# Interface variants of a nanobody against a bacterial NIPSNAP domain-containing protein

The starting design was a 126-residue nanobody (VHH) that could not be placed with confidence on its target, a bacterial NIPSNAP domain-containing protein. All structures and binding outcomes described here were computed rather than measured.

Target sequence: MIAQLRTYTINKGMMDDWLKVFREDIVPLCRSMGIGVESAWVNDEGTQFTWIRTFEDAEDIERKEAAMYGSEWWDENVTMVRSHLAHREFTVVNPVEFE

Starting design: QVQLVETGGGLVQPGGSLRLSCTASGFTSNLLIMNWVRQAPGKGLEWLSGITGFLGYTYYADSVKGRFTISRDNAKNTLYLQMNSLQPDDTAVYFCAKGLHYFRDGDNPLEDLDYWGQGTQVTVSS

In silico complex, binder last:
């Protein structure tokens, strides 16, 4: 298992609208491609949104992101999605086992 | 030391073809998404094409789709852009550029480019 840890800076006043898009559109789209959605978090200031999506391995990231970003839904909605986001960053992360 | 060196630019007549090459050193180019970008005189940067690291998926801007073909030769650590049906508005400096990751994240690839070559001039003129 491999994951992306993603952090978005949300445009001022748009966090509630973003969370609706995330829950109603982004999560189902990811899951339809077999992308795991592990957790999502908002900072105390209400300005940043952090989430983790999971894949089987590095090639699976390429395969599933090609499918997702090439989908008809994404083509039709990318401007609406991105209109909520001032900044996007992510890093590829690996699991740490612990008891 | 990371280096990207473009070659193959030059003068070509309208309707003609050129193949650009980009030789990478200091990293293994097939582990990262590699891109072609151009800048026409007095204009901003225009992303043209990308090829992903592991699976070799290819992407093209609408302005060049069907005319340009990206490819790579992993044994030579070299990226190619085959340009066909060239027109005067294809005149630009062409750059190869290294992505941050081996995959494309979203639809705006210029934001994810972290290292650029020096560029090679392509001029399309009668």
């Amino acid at each position: 298992m491999i994951a992306q840890l993603r952090t978005y800076t949300i445009n001022k006043g748009m966090m509630d609208d973003w969370l609706k898009v995330f829950r109603e559109d982004i999560v189902p789209l990811c899951r339809s491609m077999g992308i795991g959605v592990e957790s999502a978090w908002v900072n105390d200031e209400g300005t940043q949104f952090t989430w983790i999506r999971t894949f089987e391995d590095a090639e699976d990231i390429e395969r599933k992101e090609a499918a997702m970003y090439g989908s008809e839904w994404w083509d039709e909605n990318v401007t609406m999605v991105r209109s909520h986001l001032a900044h996007r960053e992510f890093t590829v992360v690996n699991p740490v086992e612990f008891e | 030391q990371v280096q990207l060196v473009e070659t193959g630019g030059g003068l070509v007549q309208p309707g003609g073809s050129l193949r650009l090459s980009c030789t990478a050193s200091g990293f293994t180019s097939n582990l990262l998404i590699m891109n072609w970008v151009r800048q026409a005189p007095g204009k901003g940067l225009e992303w043209l094409s990308g090829i992903t690291g592991f699976l070799g998926y290819t992407y093209y801007a609408d302005s060049v789709k069907g005319r340009f073909t990206i490819s790579r030769d992993n044994a030579k650590n070299t990226l190619y852009l085959q340009m066909n049906s060239l027109q005067p508005d294809d005149t630009a400096v062409y750059f190869c550029a290294k992505g941050l990751h081996y995959f494309r994240d979203g639809d705006n690839p210029l934001e994810d480019l972290d290292y650029w070559g020096q560029g090679t001039q392509v001029t399309v003129s009668s």

Residues are numbered sequentially along each chain, not by an antibody scheme. Replacements were always made in the binder, and each design was compared with the template, meaning the best design up to that point.

## 1. G53I

G53I, in CDR2, appeared to leave predicted affinity for the target higher. The backbone of I53 formed a hydrogen bond with E62, on a target helix. Isoleucine may have restricted a loop that glycine left flexible, although the uncertain starting pose allowed no comparison of contacts. This design became the template.

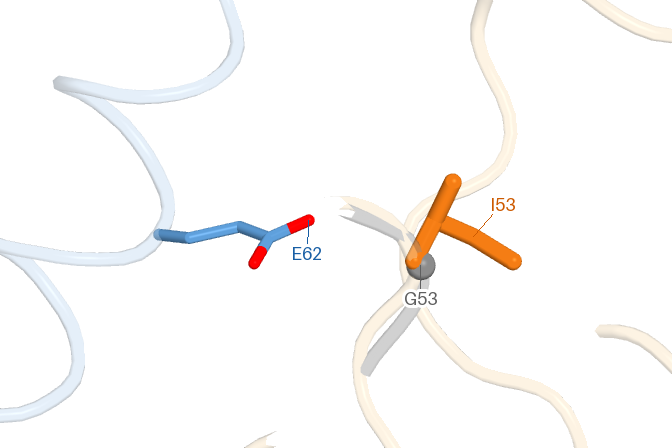
G53I beside target E62, with the old side chain in gray, the new one in orange and the target in blue. Each close-up shows one of several predicted models, with close polar atoms joined by dashes; only those that persist from model to model count as bonds in the text.

## 2. G106F

The outcome of G106F, in CDR3, was a complex of about the same predicted stability. G106 had made no consistent contact, whereas F106 lay against target R88 and hydrogen-bonded through its backbone to target R82. Binder D105 also gained contacts with target R6 and Y69. The contacts did not explain the lack of benefit, and G106 was kept.

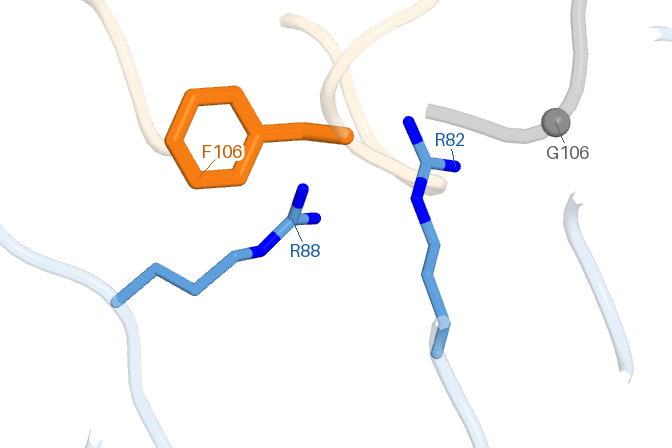
G106F with target R82 and R88, the old binder superimposed on the new pose.

## 3. L32G/I53H/Y102F

With a replacement in each CDR, L32G/I53H/Y102F raised predicted affinity greatly. Binder position 32 still made no lasting contact, and H53 kept the backbone hydrogen bond to target E62. Y102 had touched only target Y69, while F102 also covered E65 and A66. Binder H101 gained packing and a hydrogen bond with target R88, and D105 gained a salt bridge with target R6.

Removing the hydroxyl may have let the ring at 102 settle against the helix without burying a polar group, but no replacement was tested alone. All three entered the template.

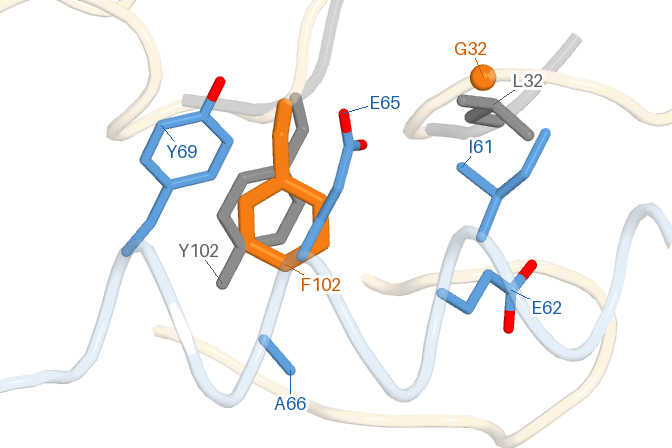
Y102F and L32G with target I61, E62, E65, A66 and Y69.

## 4. F54I/H101Y/F102Y

Per the model, F54I/H101Y/F102Y probably impaired recognition of the target. In CDR2, I54 retained the contacts of F54 with target A58, E59 and E62. In CDR3, Y101 stayed against target F90 but lost the histidine's interactions with R88, and Y102 no longer held the target helix. The CDR3 losses offered a plausible cause, although F54I could also have contributed. The template was retained.

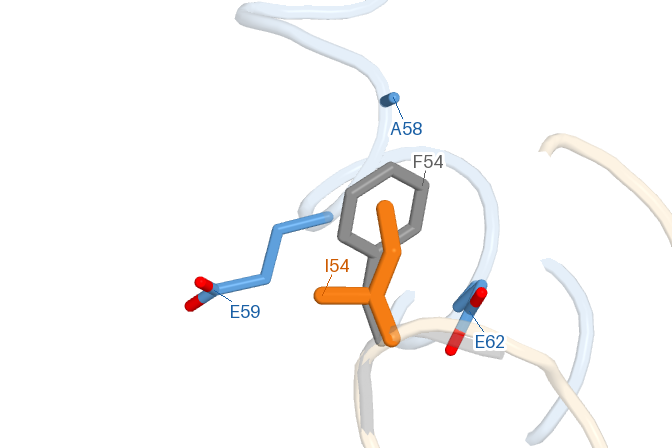
F54I with target A58, E59 and E62.

## 5. L31Y

L31Y, in CDR1, seemed to leave predicted affinity lower. L31 had rested against the small nonpolar target residues A58 and V92. Y31 kept V92, exchanged A58 for I61 and F90, and hydrogen-bonded to target Q4. The wider reach did not help, perhaps because this patch accommodated a compact aliphatic group more easily than a bulky phenol. L31 was kept.

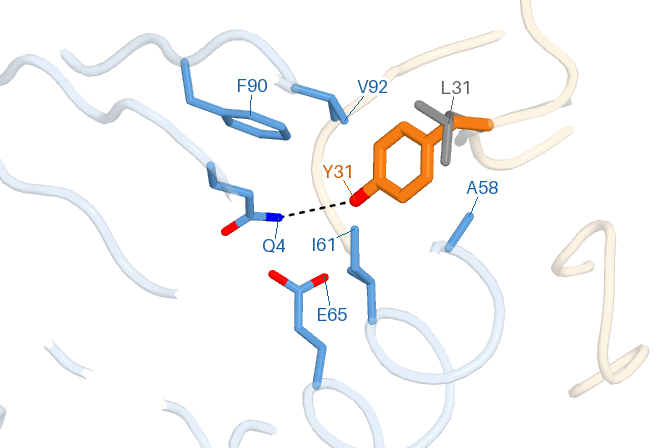
L31Y with target Q4, A58, I61, F90 and V92.

## 6. L31R/L55W/G56Y

The predicted outcome of L31R/L55W/G56Y, spanning CDR1 and CDR2, was a strongly destabilized complex. R31 still met target A58 and V92, W55 kept the leucine's contacts and added a hydrogen bond to the target E59 backbone, and position 56 still only grazed target E62.

Elsewhere, binder Y57 reached target E62 and D107 paired with target R88, but H101 lost R88 and R104 lost its backbone hydrogen bond to target W74. A charge on a nonpolar patch or extra bulk in CDR2 may have shifted the binder, though these effects could not be separated. The design was set aside.

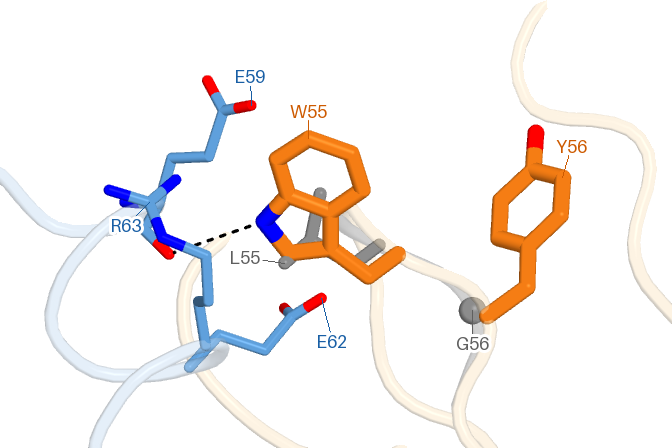
L55W and G56Y with target E59, E62 and R63.

## 7. F54M

F54M lowered the binder's predicted affinity. Like the phenylalanine, M54 lay against target A58, E59 and E62 and hydrogen-bonded to E62 through its backbone, so the contacts did not explain the decline. A flat, rigid ring may have covered this helix surface better than a flexible chain. F54 remained in the template.

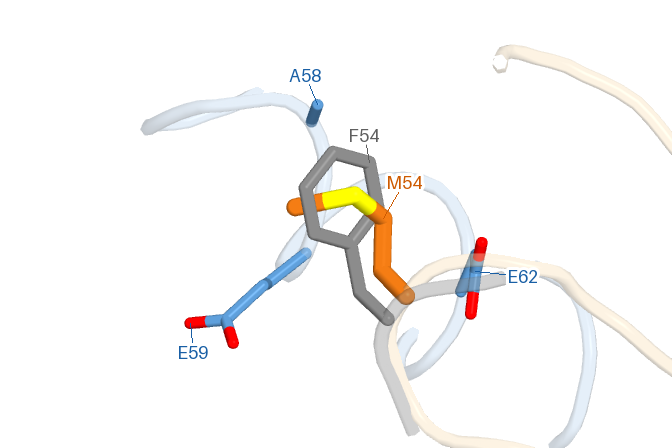
F54M with target A58, E59 and E62.

## 8. L55H

According to the model, L55H in CDR2 probably weakened recognition of the target. L55 had lain across target E59, E62 and R63. H55 formed hydrogen bonds to both glutamates but stopped packing against E62, while binder L31 and Y57 gained contacts with target I61 and E62, respectively. Covering the aliphatic stems of these charged residues may have mattered more than making hydrogen bonds in competition with water. L55 was kept.

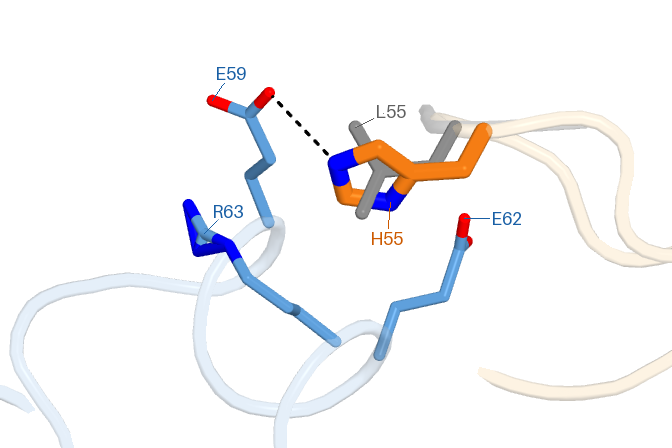
L55H with target E59, E62 and R63.

## 9. F54V/L55V/F102Y

F54V/L55V/F102Y appeared to leave predicted affinity much lower. V54 kept the same partners as F54, but V55 no longer packed against target E62 or R63. Y102 retained target E65 while losing A66 and Y69. The CDR2 backbone hydrogen bonds survived, and binder Y57 gained contact with target E62. Reduced coverage of the helix by both loops was a likely cause, and the template was unchanged.

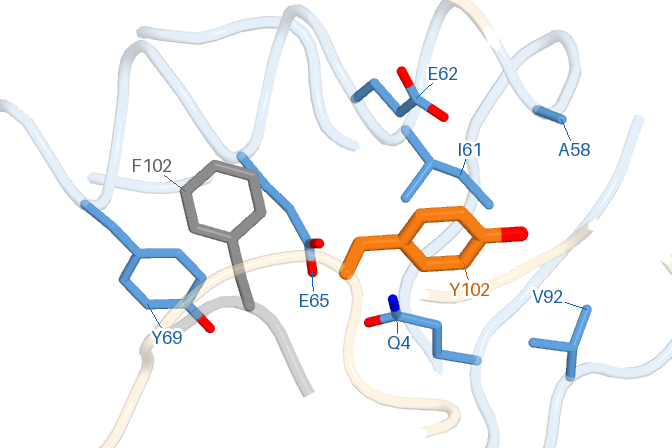
F102Y with target residues including I61, E62, E65 and Y69.

## 10. R104P

The computed outcome of R104P, in CDR3, was a less stable complex. R104 had formed a salt bridge with target D75, packed against Y69 and made hydrogen bonds with Y69 and W74. P104 kept none of these. Binder H101 also lost packing with target R88, and D105 lost its bonds to target R6 and Y69.

New contacts from binder Y57 and D107 did not compensate. Proline lacks both the charge and a backbone NH, and it may also have reshaped the loop. R104 was retained.

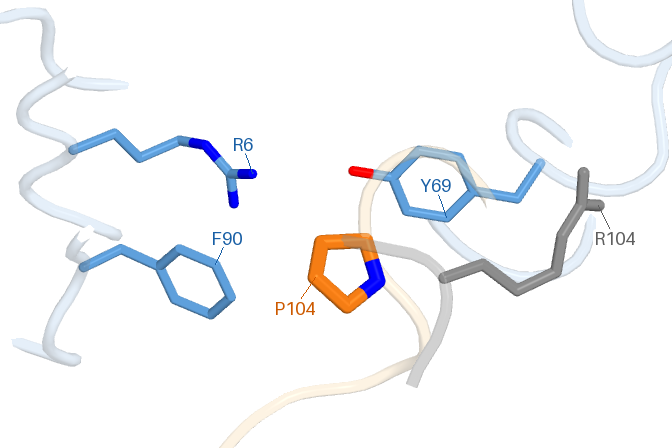
R104P with target R6, Y69 and F90, the old binder superimposed on the new pose.

## 11. D107I

D107I, in CDR3, raised predicted affinity. D107 had touched target V78, whereas I107 lay against target R82. Binder D105 gained a backbone hydrogen bond to R82, and F102 extended to target E62. On the other hand, binder E111 lost its salt bridge with R82, and D105 came close to the similarly charged target E65.

A nonpolar side chain along the arginine's stem may have seated the loop well enough to outweigh those costs. This design became the template.

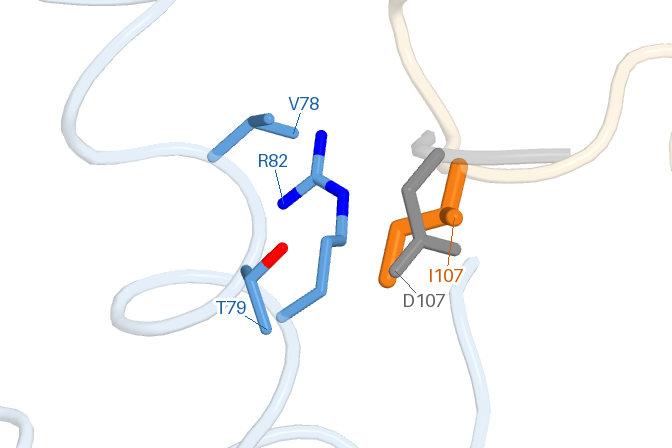
D107I with target V78, T79 and R82.

## 12. R104Y

Per the model, R104Y probably impaired recognition of the target. Y104 only brushed target Y69 and lost the arginine's hydrogen bonds and its salt bridge with target D75. Binder H101 shifted from target R88 toward T91 and the F90 backbone, L100 lost target F90, and Y57 gained target E62. As with proline, a neutral residue apparently could not supply the arginine's polar interactions. The template was retained.

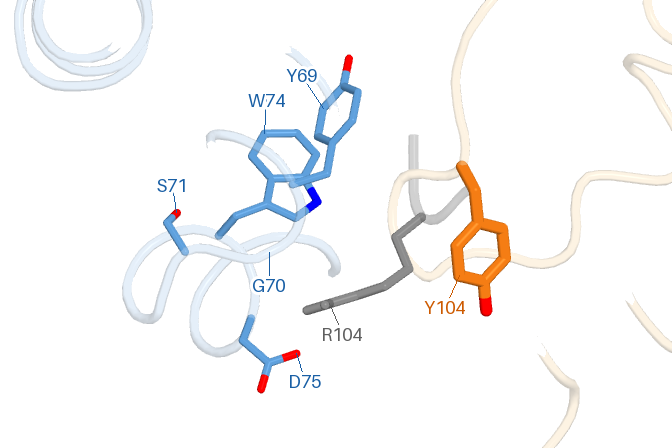
R104Y with target Y69, G70, S71, W74 and D75.

## 13. F102Q/R104K/D105G

F102Q/R104K/D105G, all in CDR3, seemed to leave predicted affinity far lower. Q102 hydrogen-bonded to target R6 and Y69 but gave up E62, E65 and A66. K104, although still positive, kept only packing against target Y69. G105 lost the aspartate's salt bridges with target R6, R82 and R88, along with its Y69 contacts.

Binder L100 and H101 also lost target F90 and R88, respectively. The combined loss of packing and charge pairing probably accounted for the decline, and none of the replacements was kept.

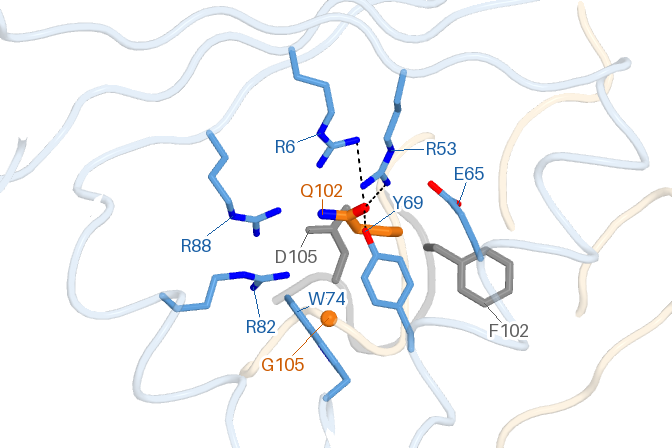
F102Q and D105G with target residues including R6, E65, Y69, R82 and R88.

## 14. F102L

The predicted outcome of F102L was a destabilized complex. L102 reached target E65 and Y69 but not E62 or A66. Binder H101 lost packing with target R88, and R104 lost its bonds to target D75 and the Y69 backbone. Hydrophobicity alone thus seemed insufficient, and the broader phenyl ring may also have helped position its neighbours. F102 was kept.

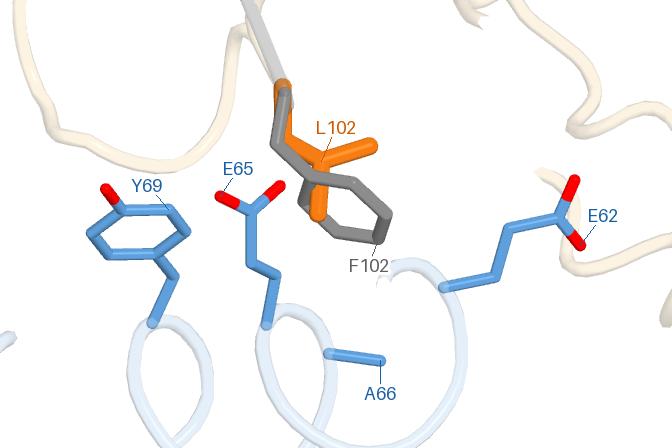
F102L with target E62, E65, A66 and Y69.

## 15. L100I

L100I, in CDR3, kept predicted affinity about the same. Both isomers rested against F90, on a target strand, which suggested that this nonpolar contact tolerated a change in branching. With no clear gain, L100 stayed in the template.

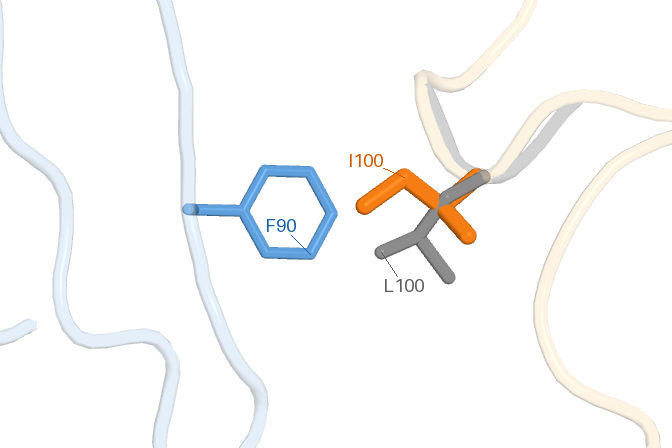
L100I with target F90.

## 16. F54Y/F102L/R104S

In the model, F54Y/F102L/R104S probably weakened recognition of the target. Y54 preserved the contacts of F54, L102 again lost target E62 and A66, and S104 kept only packing against target Y69. Binder D105 was no longer near target E65 but lost its salt bridge with R6, and H101 lost packing with target R88. The result agreed with earlier replacements at 102 and 104, leaving the effect of F54Y unresolved. The template was retained.

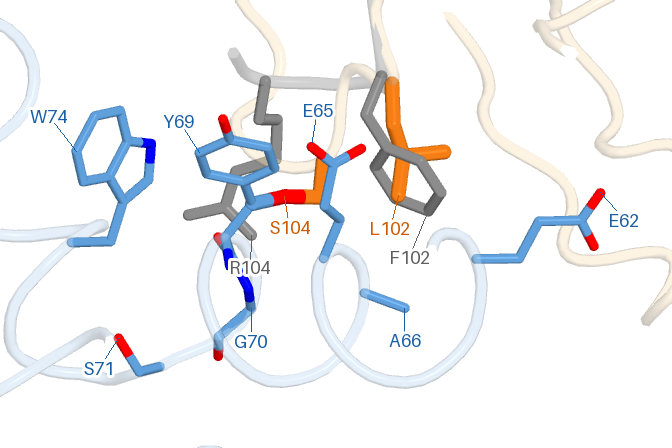
R104S and F102L with target residues including E62, E65, A66, Y69 and W74.

## The best design and what the predictions favored

Design 11 was the best overall. It differed from the start by L32G/G53H/Y102F/D107I, ranked far above it, and had a confidently predicted interface.

Final design: QVQLVETGGGLVQPGGSLRLSCTASGFTSNLGIMNWVRQAPGKGLEWLSGITHFLGYTYYADSVKGRFTISRDNAKNTLYLQMNSLQPDDTAVYFCAKGLHFFRDGINPLEDLDYWGQGTQVTVSS

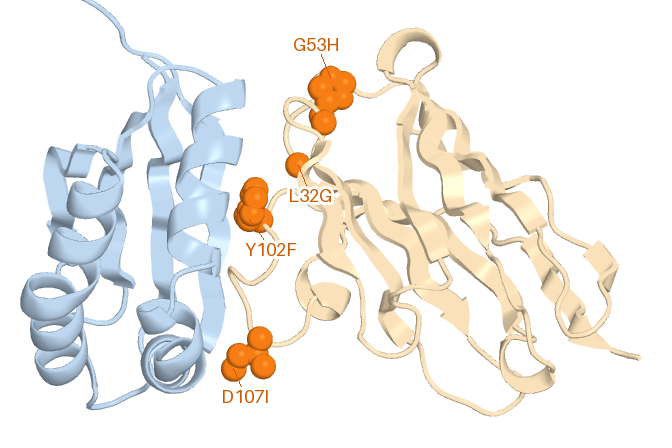
The final complex, with the target in pale blue, the binder in pale orange and side chains that differ from the start as orange spheres.

Along the helical target surface from A58 to Y69, the predictions favored nonpolar coverage despite the acidic residues there. Binder F54, L55 and F102 each outperformed a single replacement, as did L31, which bridged target A58 and V92. Target E62 was held by hydrogen bonds from binder T52 and the backbone of positions 53 to 55. Isoleucine was preferred to glycine at 53, while the separate contributions of H53 and G32 remained unknown.

In CDR3, the predictions favored specific polar partners: R104 for target D75, H101 for target R88, and D105 for target R6, R82 and R88. The support for H101 and D105 came only from contacts and combined replacements. Binder D112 also paired with target R88. Around this network, isoleucine was preferred to aspartate at 107, and either leucine or isoleucine served at 100.

The predictions disfavored tyrosine at 31, methionine at 54, histidine at 55, leucine at 102 and loss of the arginine at 104, as well as combinations that placed a polar group at 102. Additional contacts alone did not ensure better predicted binding, and the best design kept both the helix packing and the CDR3 charge network.